# Side-chain swaps in a nanobody designed against ADP-ribosylation/crystallin J1

Target, bacterial ADP-ribosylation/crystallin J1 (possibly a single domain): MTAIRPKTTVLYRPIGRKELDLIAESGFLAFPPRLPGQPIFYPVLNESYATQIARDWNTNDAASGFVGFVTRFRVRSAFLARYEVKTVGGSAHQEYWIPAEDLDEFNQNLDGPIEVIAEFLPRGRSA

Starting nanobody: EVQLVESGGGVVQPGGSLRLSCVASRITSSLNTMAWYRQTPGNQRDWLATILGRSYKSYADSVKGRFTVSRDNAKNTVYLQMNSLRPEDTALYYCRDVREDYWGQGTLVTVSS

In silico complex, binder last:
């Protein structure tokens, strides 16, 4: 017997230390609420886009703790159908713009844990 | 499939120390995410600590400064060093492979006054 499974979309998000602490506290089940000046949550469709941000931006960002991580997660595609994919710059720079007020529902539509797939530290350190 | 075996539990006096071990049958990725939890009867499992990658460790506020998570990849083992133990630390302690969502069977820690 073949079970019908909900379709999911793989998304990525570059994050810093503070966001990872909160994700870990949630059991890797939820992204934290947006801060007051952050009205949009930005999951991205391209692993390379998330990697570029984590490696090059987060590692130079004090609020990120000068570290970058790439997260990968699955979201029910029916939920994402409410939103447009935004292309920001080149064709490999695609993301969703999820309003902060929708983030709790976004989290309820995650399928499985949020996975950390890459870790970046600041450049210039000797091995 | 991953099998996890916790060990190192026992009876200890308040202020004492224990080191728990979690042996994994295999490392599932270079960024394997492992976590420690504990549970008292009638309650949900409480998160304590997470280790992932080469450098990331995090702790629940209730254990920060007293507990340290570490790993030895050559032995496929994750450790929880527990210092300054208190009676409220009495619980069944579990390790978890977060990616695969596997749990060990637990090791009992009793902190008796």
């Amino acid at each position: 017997m073949t079970a019908i499974r909900p379709k999911t979309t793989v998304l990525y998000r570059p994050i810093g230390r503070k966001e990872l602490d909160l994700i870990a506290e949630s059991g890797f089940l939820a992204f934290p609420p947006r801060l007051p000046g952050q009205p949009i949550f930005y999951p991205v469709l391209n692993e390379s886009y998330a990697t570029q941000i984590a490696r090059d931006w987060n590692t130079n960002d004090a609020a990120s703790g000068f570290v970058g991580f790439v997260t990968r997660f699955r979201v029910r595609s029916a939920f994402l159908a409410r939103y447009e994919v935004k292309t920001v710059g080149g064709s490999a720079h695609q993301e969703y713009w999820i309003p902060a007020e929708d983030l709790d529902e976004f989290n309820q539509n995650l399928d499985g844990p949020i996975e950390v797939i890459a870790e970046f530290l600041p450049r210039g350190r000797s091995a | 499939e991953v099998q996890l075996v916790e060990s190192g539990g026992g009876v200890v006096q308040p202020g004492g120390s224990l080191r728990l071990s979690c042996v994994a049958s295999r490392i599932t990725s270079s960024l394997n995410t492992m976590a420690w939890y504990r549970q008292t009867p009638g309650n949900q499992r409480d998160w304590l600590a997470t280790i992932l990658g080469r450098s990331y460790k995090s702790y629940a506020d209730s254990v920060k400064g007293r507990f340290t998570v570490s790993r030895d990849n050559a032995k496929n083992t994750v450790y929880l060093q527990m210092n300054s133990l208190r009676p409220e630390d009495t619980a069944l302690y579990y390790c978890r492979d977060v990616r695969e969502d596997y749990w060990g069977q637990g090791t009992l820690v009793t902190v008796s006054s």

In the starting model, the binder covered a target helix running from Arg17 to Ala24, a loop bearing Phe28, and a strand running from Glu115 to Glu119. Numbering is sequential along each chain, not by an antibody scheme. All structures and outcomes were computed, and none was measured in an assay. Each design was built on the baseline, the best sequence up to that point.

## 1. p.Leu52Tyr and p.Ser55Gly

In the binder's CDR2, Leu52 lay against target Leu20, Phe69 and Val116, while Ser55 hydrogen-bonded to target Glu119. Relative to the baseline, these swaps made a far poorer predicted binder. No reliable pose emerged. Crowding by tyrosine or loss of the serine hydroxyl could have been responsible.

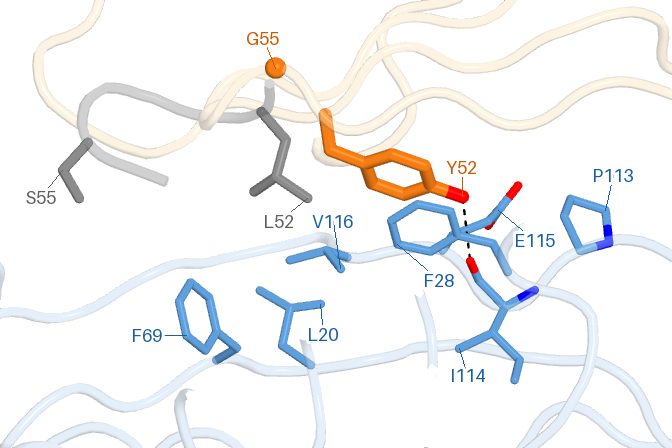
The p.Leu52Tyr and p.Ser55Gly swaps near target Leu20, Phe69 and Val116, with old side chains gray, new ones orange and target residues blue. Throughout, dashed lines are the polar contacts of just the one model drawn; only those that persist from model to model count as bonds in the text.

## 2. p.Gly53Lys

Gly53, in CDR2, only grazed target Glu119. Engineered into the baseline, lysine tightened predicted binding and was carried forward. Its backbone hydrogen-bonded to Glu119, and binder Leu52, Arg54 and Tyr56 gained contacts there, although Leu31 left the target strand. Replacing flexible glycine may have steadied the loop around this glutamate.

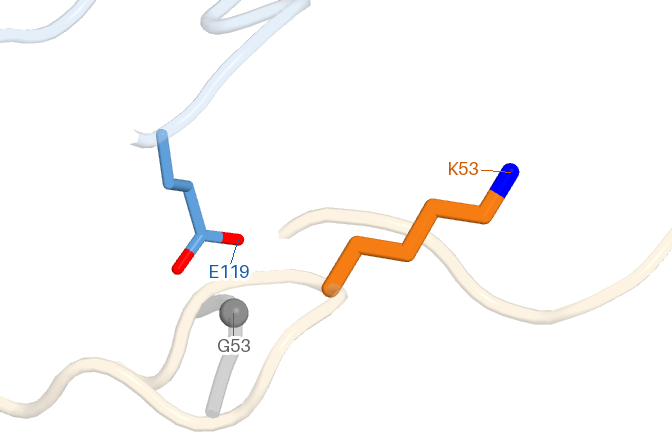
The p.Gly53Lys swap beside target Glu119.

## 3. p.Leu52Phe

Binder Leu52 now touched target Phe69, Val116 and Glu119. The phenylalanine variant seemed, by prediction, to bind far less strongly than the baseline. It could not be placed with confidence. Since phenylalanine is also hydrophobic, its larger, rigid ring was the likely problem.

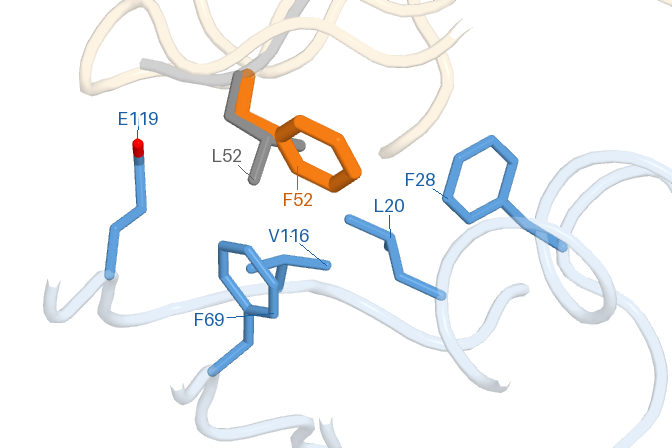
The p.Leu52Phe swap among target Phe69, Val116 and Glu119.

## 4. p.Leu52Phe and p.Arg54Gln

The same swap was paired with one at CDR2 Arg54, which packed against and hydrogen-bonded to target Glu119. With both, the binder was expected to bind far less avidly, and its position was uncertain. Phenylalanine alone had been as damaging, so little could be learned about glutamine.

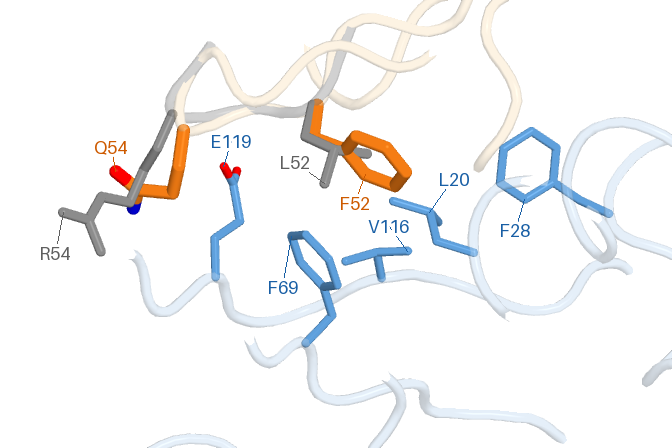
The p.Leu52Phe and p.Arg54Gln swaps near target Phe69, Val116 and Glu119.

## 5. p.Arg54Tyr

Here only binder Arg54, with its several contacts to target Glu119, was replaced. The prediction was that tyrosine made binding much weaker. Tyr54 retained a backbone bond to Glu119 and reached target Leu121, but the binder shifted, and its framework Trp47 left target Ala24 and Glu25. The ring may have been awkward to fit beside the glutamate.

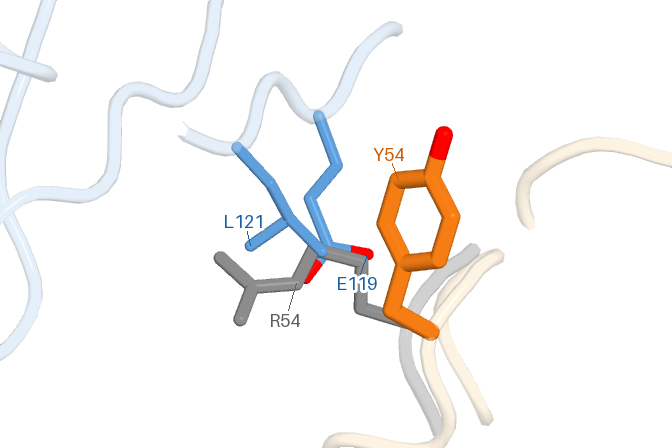
The p.Arg54Tyr swap beside target Glu119 and Leu121.

## 6. p.Tyr56Gln and p.Arg99Gln

Binder Tyr56 (CDR2) rested on target Leu20, Phe69 and Leu121, with a backbone bond to Glu119; Arg99 (CDR3) lay against target Glu115. This variant performed far worse than the baseline in the prediction and lacked a dependable pose. Lost aromatic packing was a plausible cause, but the swaps were not separated.

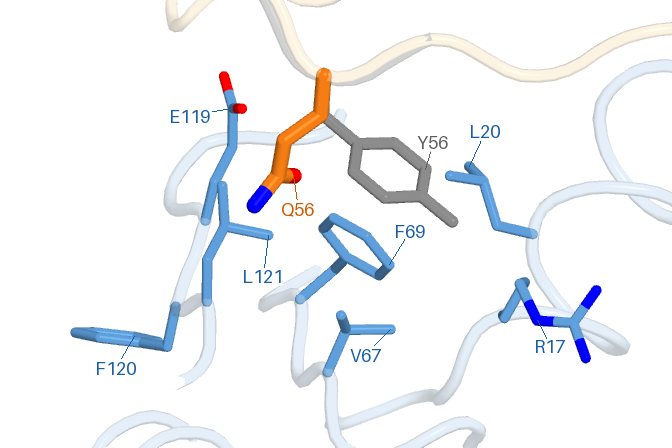
The p.Tyr56Gln swap near target Leu20, Phe69, Glu119 and Leu121.

## 7. p.Ser30Asp and p.Thr33Met

In the binder's CDR1, Ser30 had no stable target contact, and Thr33 touched target Phe28. Together the swaps made a better predicted binder, which became the baseline. Asp30 likewise made no lasting contact, whereas Met33 spanned target Phe28 and Glu115. Binder Tyr56 and Lys57 regained hydrogen bonds to the target helix. Methionine's flexible reach may have helped, though neither swap was tested alone.

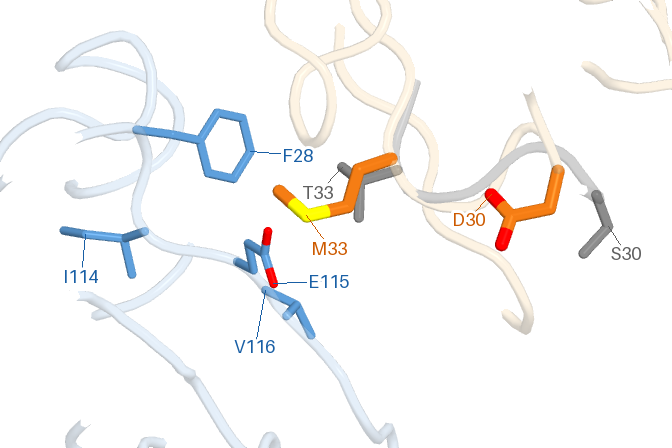
The p.Thr33Met and p.Ser30Asp swaps, with target Phe28, Glu115 and Val116.

## 8. p.Lys57Arg

Lys57, in CDR2, hydrogen-bonded to target Arg17 through its backbone. Arginine left predicted binding about the same, and the baseline stood. The bond persisted, as might be expected when one basic side chain replaces another at a main-chain contact.

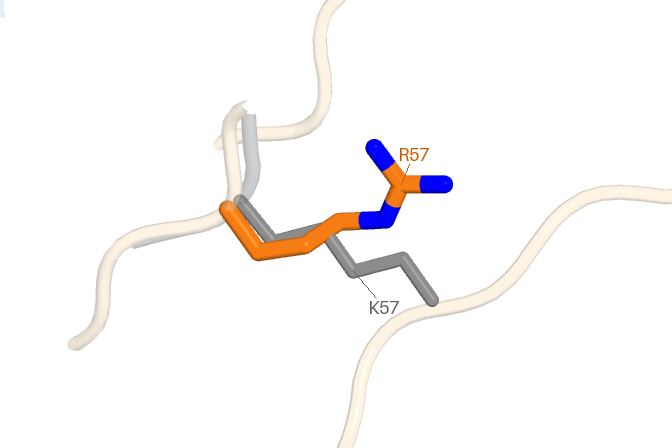
The p.Lys57Arg swap, with no target residue close enough to be drawn.

## 9. p.Leu52Asn

Binder Leu52 sat against target Val116 and Glu119. The asparagine variant appeared to bind much less strongly in the model, with no convincing pose. Asparagine is close to leucine in size but polar, suggesting that this position needed hydrophobic character as well as fit.

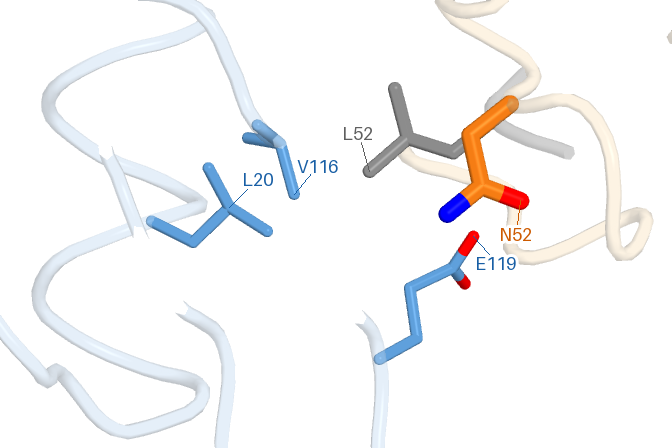
The p.Leu52Asn swap near target Leu20, Val116 and Glu119.

## 10. p.Tyr56Lys

Binder Tyr56 packed against target Arg17, Leu20 and Phe69 and hydrogen-bonded to Asp21 and Glu119. With lysine, the binder was predicted to bind far less avidly, and its placement was unresolved. Although lysine could in principle pair with either acid, it probably could not replace the ring's broad packing surface.

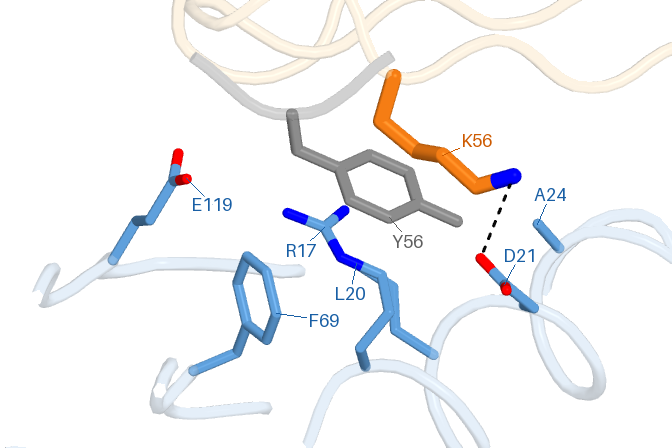
The p.Tyr56Lys swap among target Arg17, Leu20, Asp21 and Phe69.

## 11. p.Arg54Ser and p.Arg99Val

Binder Arg54 contacted target Glu119, and Arg99 contacted target Glu115. There was reason to expect stronger binding from this pair, and both swaps were retained. In a shifted pose, Ser54 hydrogen-bonded to Glu119 through backbone and side chain, while Val99 packed against target Ile117 and made a backbone bond to target Arg72. Binder Asn32 also bonded to the Ile117 backbone. Compact residues may have seated better along the strand, but credit could not be divided.

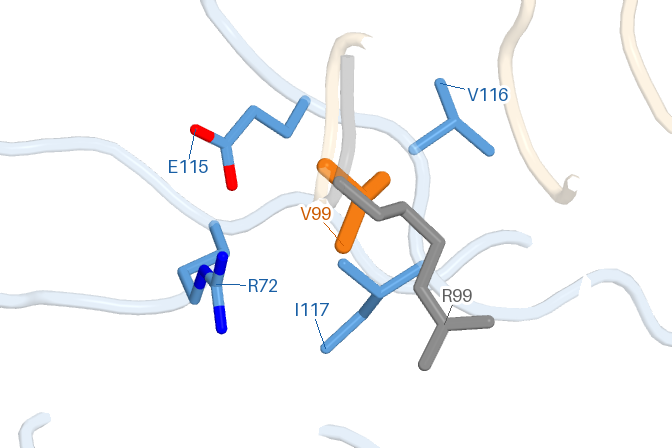
The p.Arg99Val swap near target Arg72, Glu115 and Ile117.

## 12. p.Ser58Ala

Ser58, in CDR2, hydrogen-bonded to the backbone of target Ala24. The alanine variant performed better in the prediction and became the baseline. Ala58 gave up that bond and packed against target Phe28. A methyl group probably suited the aromatic neighbor better than a hydroxyl, which is costly to strip of water.

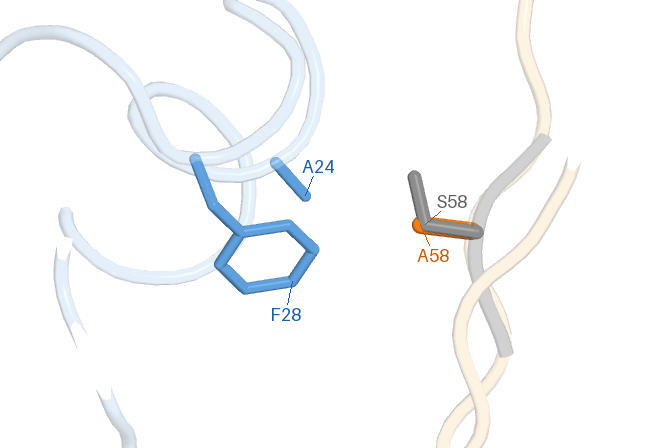
The p.Ser58Ala swap beside target Ala24 and Phe28.

## 13. p.Thr50Asn and p.Val99Leu

Binder Thr50 (CDR2) touched target Phe28, and Val99 engaged target Arg72 and Ile117. Relative to the baseline, the swaps made a poorer predicted binder. Asn50 still touched Phe28, while Leu99 packed against target Glu115 and Ile117 without the Arg72 bond. Either that loss or added polarity beside Phe28 could have mattered.

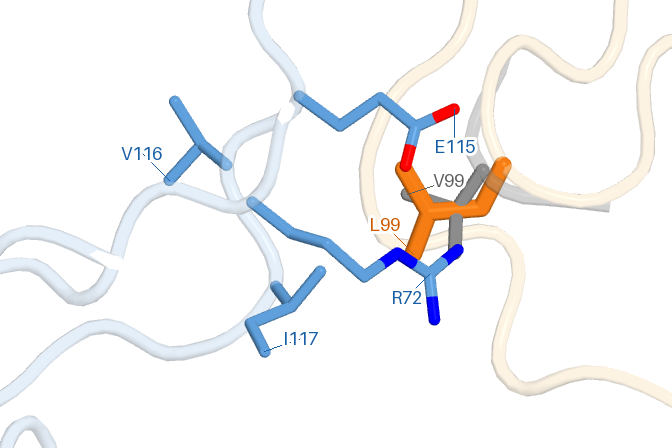
The p.Val99Leu swap near target Arg72, Glu115 and Ile117.

## 14. p.Met33Phe and p.Val99Phe

Binder Met33 lay across target Phe28, Glu115 and Val116, and Val99 again met Arg72 and Ile117. Introducing two phenylalanines greatly loosened predicted binding, leaving no trustworthy pose. One or both rings may have crowded the target strand.

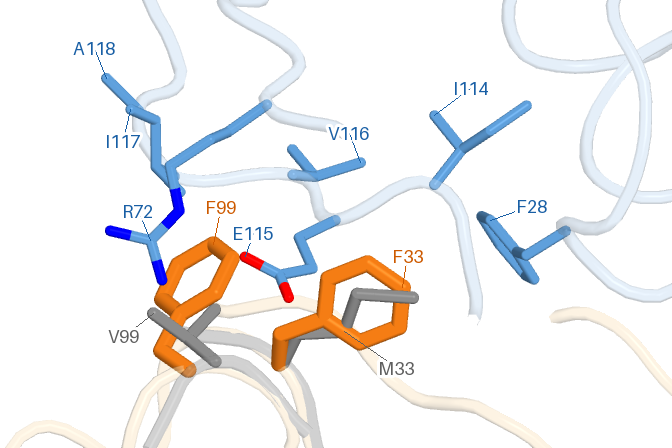
The p.Met33Phe and p.Val99Phe swaps near target Phe28, Arg72, Val116 and Ile117.

## 15. p.Val99Tyr

Binder Val99, with its backbone bond to target Arg72 and packing on Ile117, was swapped alone. The tyrosine variant was predicted to bind less strongly than the baseline. Tyr99 touched both residues and hydrogen-bonded to Arg72, but the backbone bond disappeared, as with leucine. Larger side chains may have held the main chain away.

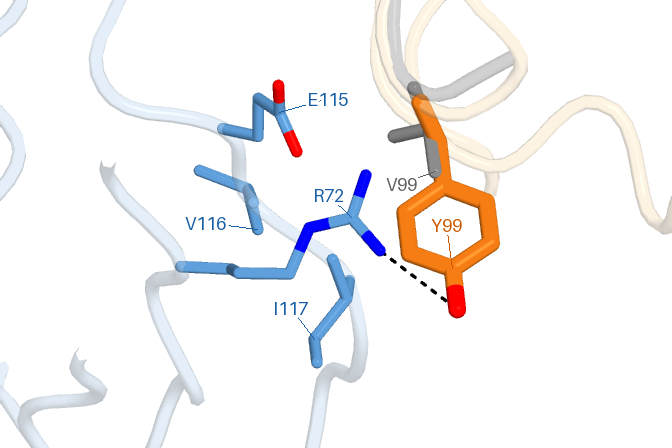
The p.Val99Tyr swap beside target Arg72 and Ile117.

## 16. p.Leu52Tyr

Binder Leu52, still against target Val116 and Glu119, was now changed to tyrosine on its own. The binder was expected to bind much less avidly. Tyr52 reached target Leu20, Phe28 and Val116, but the pose moved: binder Asn32 lost its strand bond, and Trp47 left target Gly27 and Phe28. The ring apparently fitted only by displacing the binder.

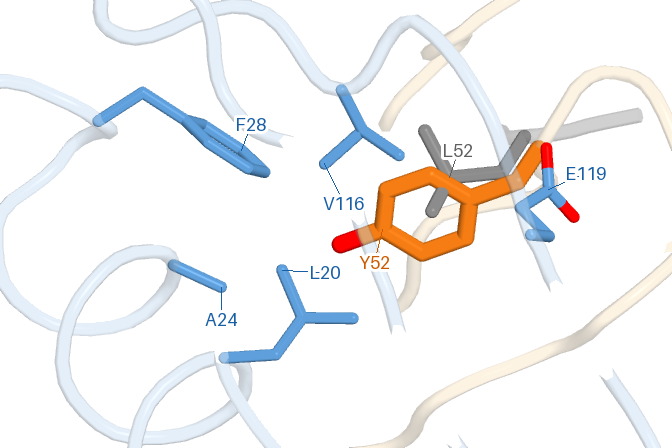
The p.Leu52Tyr swap among target Leu20, Phe28 and Val116.

## 17. p.Leu52Ile and p.Tyr56Gln

Binder Leu52 touched target Val116 and Glu119, while Tyr56 packed against target Arg17, Leu20 and Ala24 and bonded to Asp21. These swaps were predicted to make binding far weaker, and neither was kept. In an altered pose, Ile52 touched only Val116 and Gln56 only Glu119. Losing tyrosine's hold on the helix was a likely factor, although isoleucine's different branching could also have contributed.

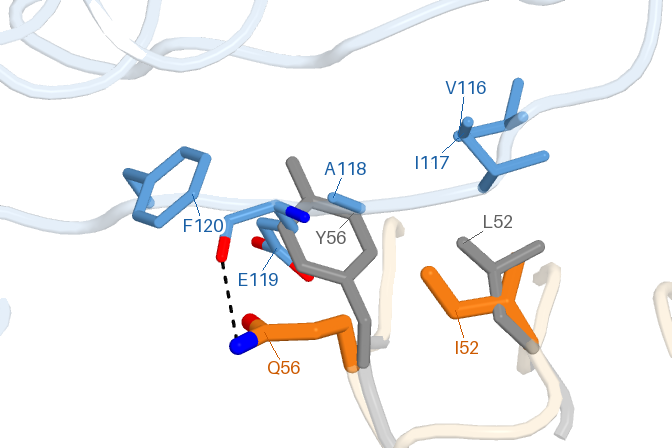
The p.Tyr56Gln and p.Leu52Ile swaps near target Val116, Ile117 and Glu119.

## Final design and preferences of the target

Design 12 was the best overall, combining p.Ser30Asp, p.Thr33Met, p.Gly53Lys, p.Arg54Ser, p.Ser58Ala and p.Arg99Val. Its interface was modelled with confidence, and its predicted binding was far better than that of the starting nanobody.

Final sequence: EVQLVESGGGVVQPGGSLRLSCVASRITSDLNMMAWYRQTPGNQRDWLATILKSSYKAYADSVKGRFTVSRDNAKNTVYLQMNSLRPEDTALYYCRDVVEDYWGQGTLVTVSS

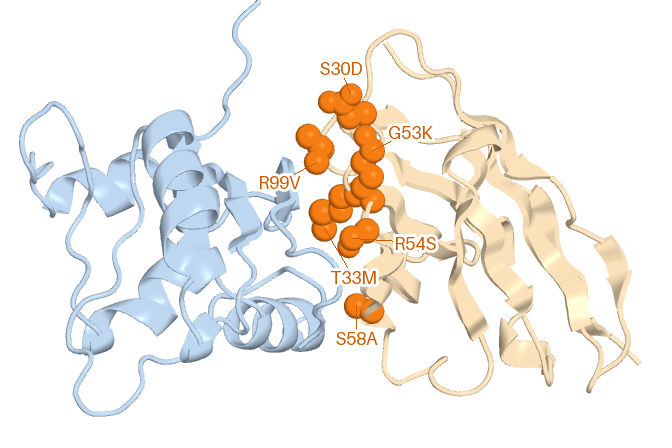
The final complex, with the target pale blue, the binder pale orange and side chains differing from the start shown as orange spheres.

The predictions favored leucine at binder position 52, against target Val116, and tyrosine at 56, packing on the target helix and bonding to Asp21. Every design that replaced either fared far worse. Around target Phe28, they favored largely nonpolar packing from binder Met33, Trp47, Thr50 and Ala58.

Along the target strand, the predictions favored main-chain hydrogen bonds: binder Lys53 and small, polar Ser54 met target Glu119, while compact Val99 covered target Ile117 and bonded to Arg72. The swaps to Met33, Ser54 and Val99 were each introduced with a second swap, so their individual benefits remained uncertain. Position 57 accepted lysine or arginine.

The changes to avoid, on these predictions, were aromatic rings at binder positions 52, 54 and 99, a polar residue at 52, and loss of the ring at 56.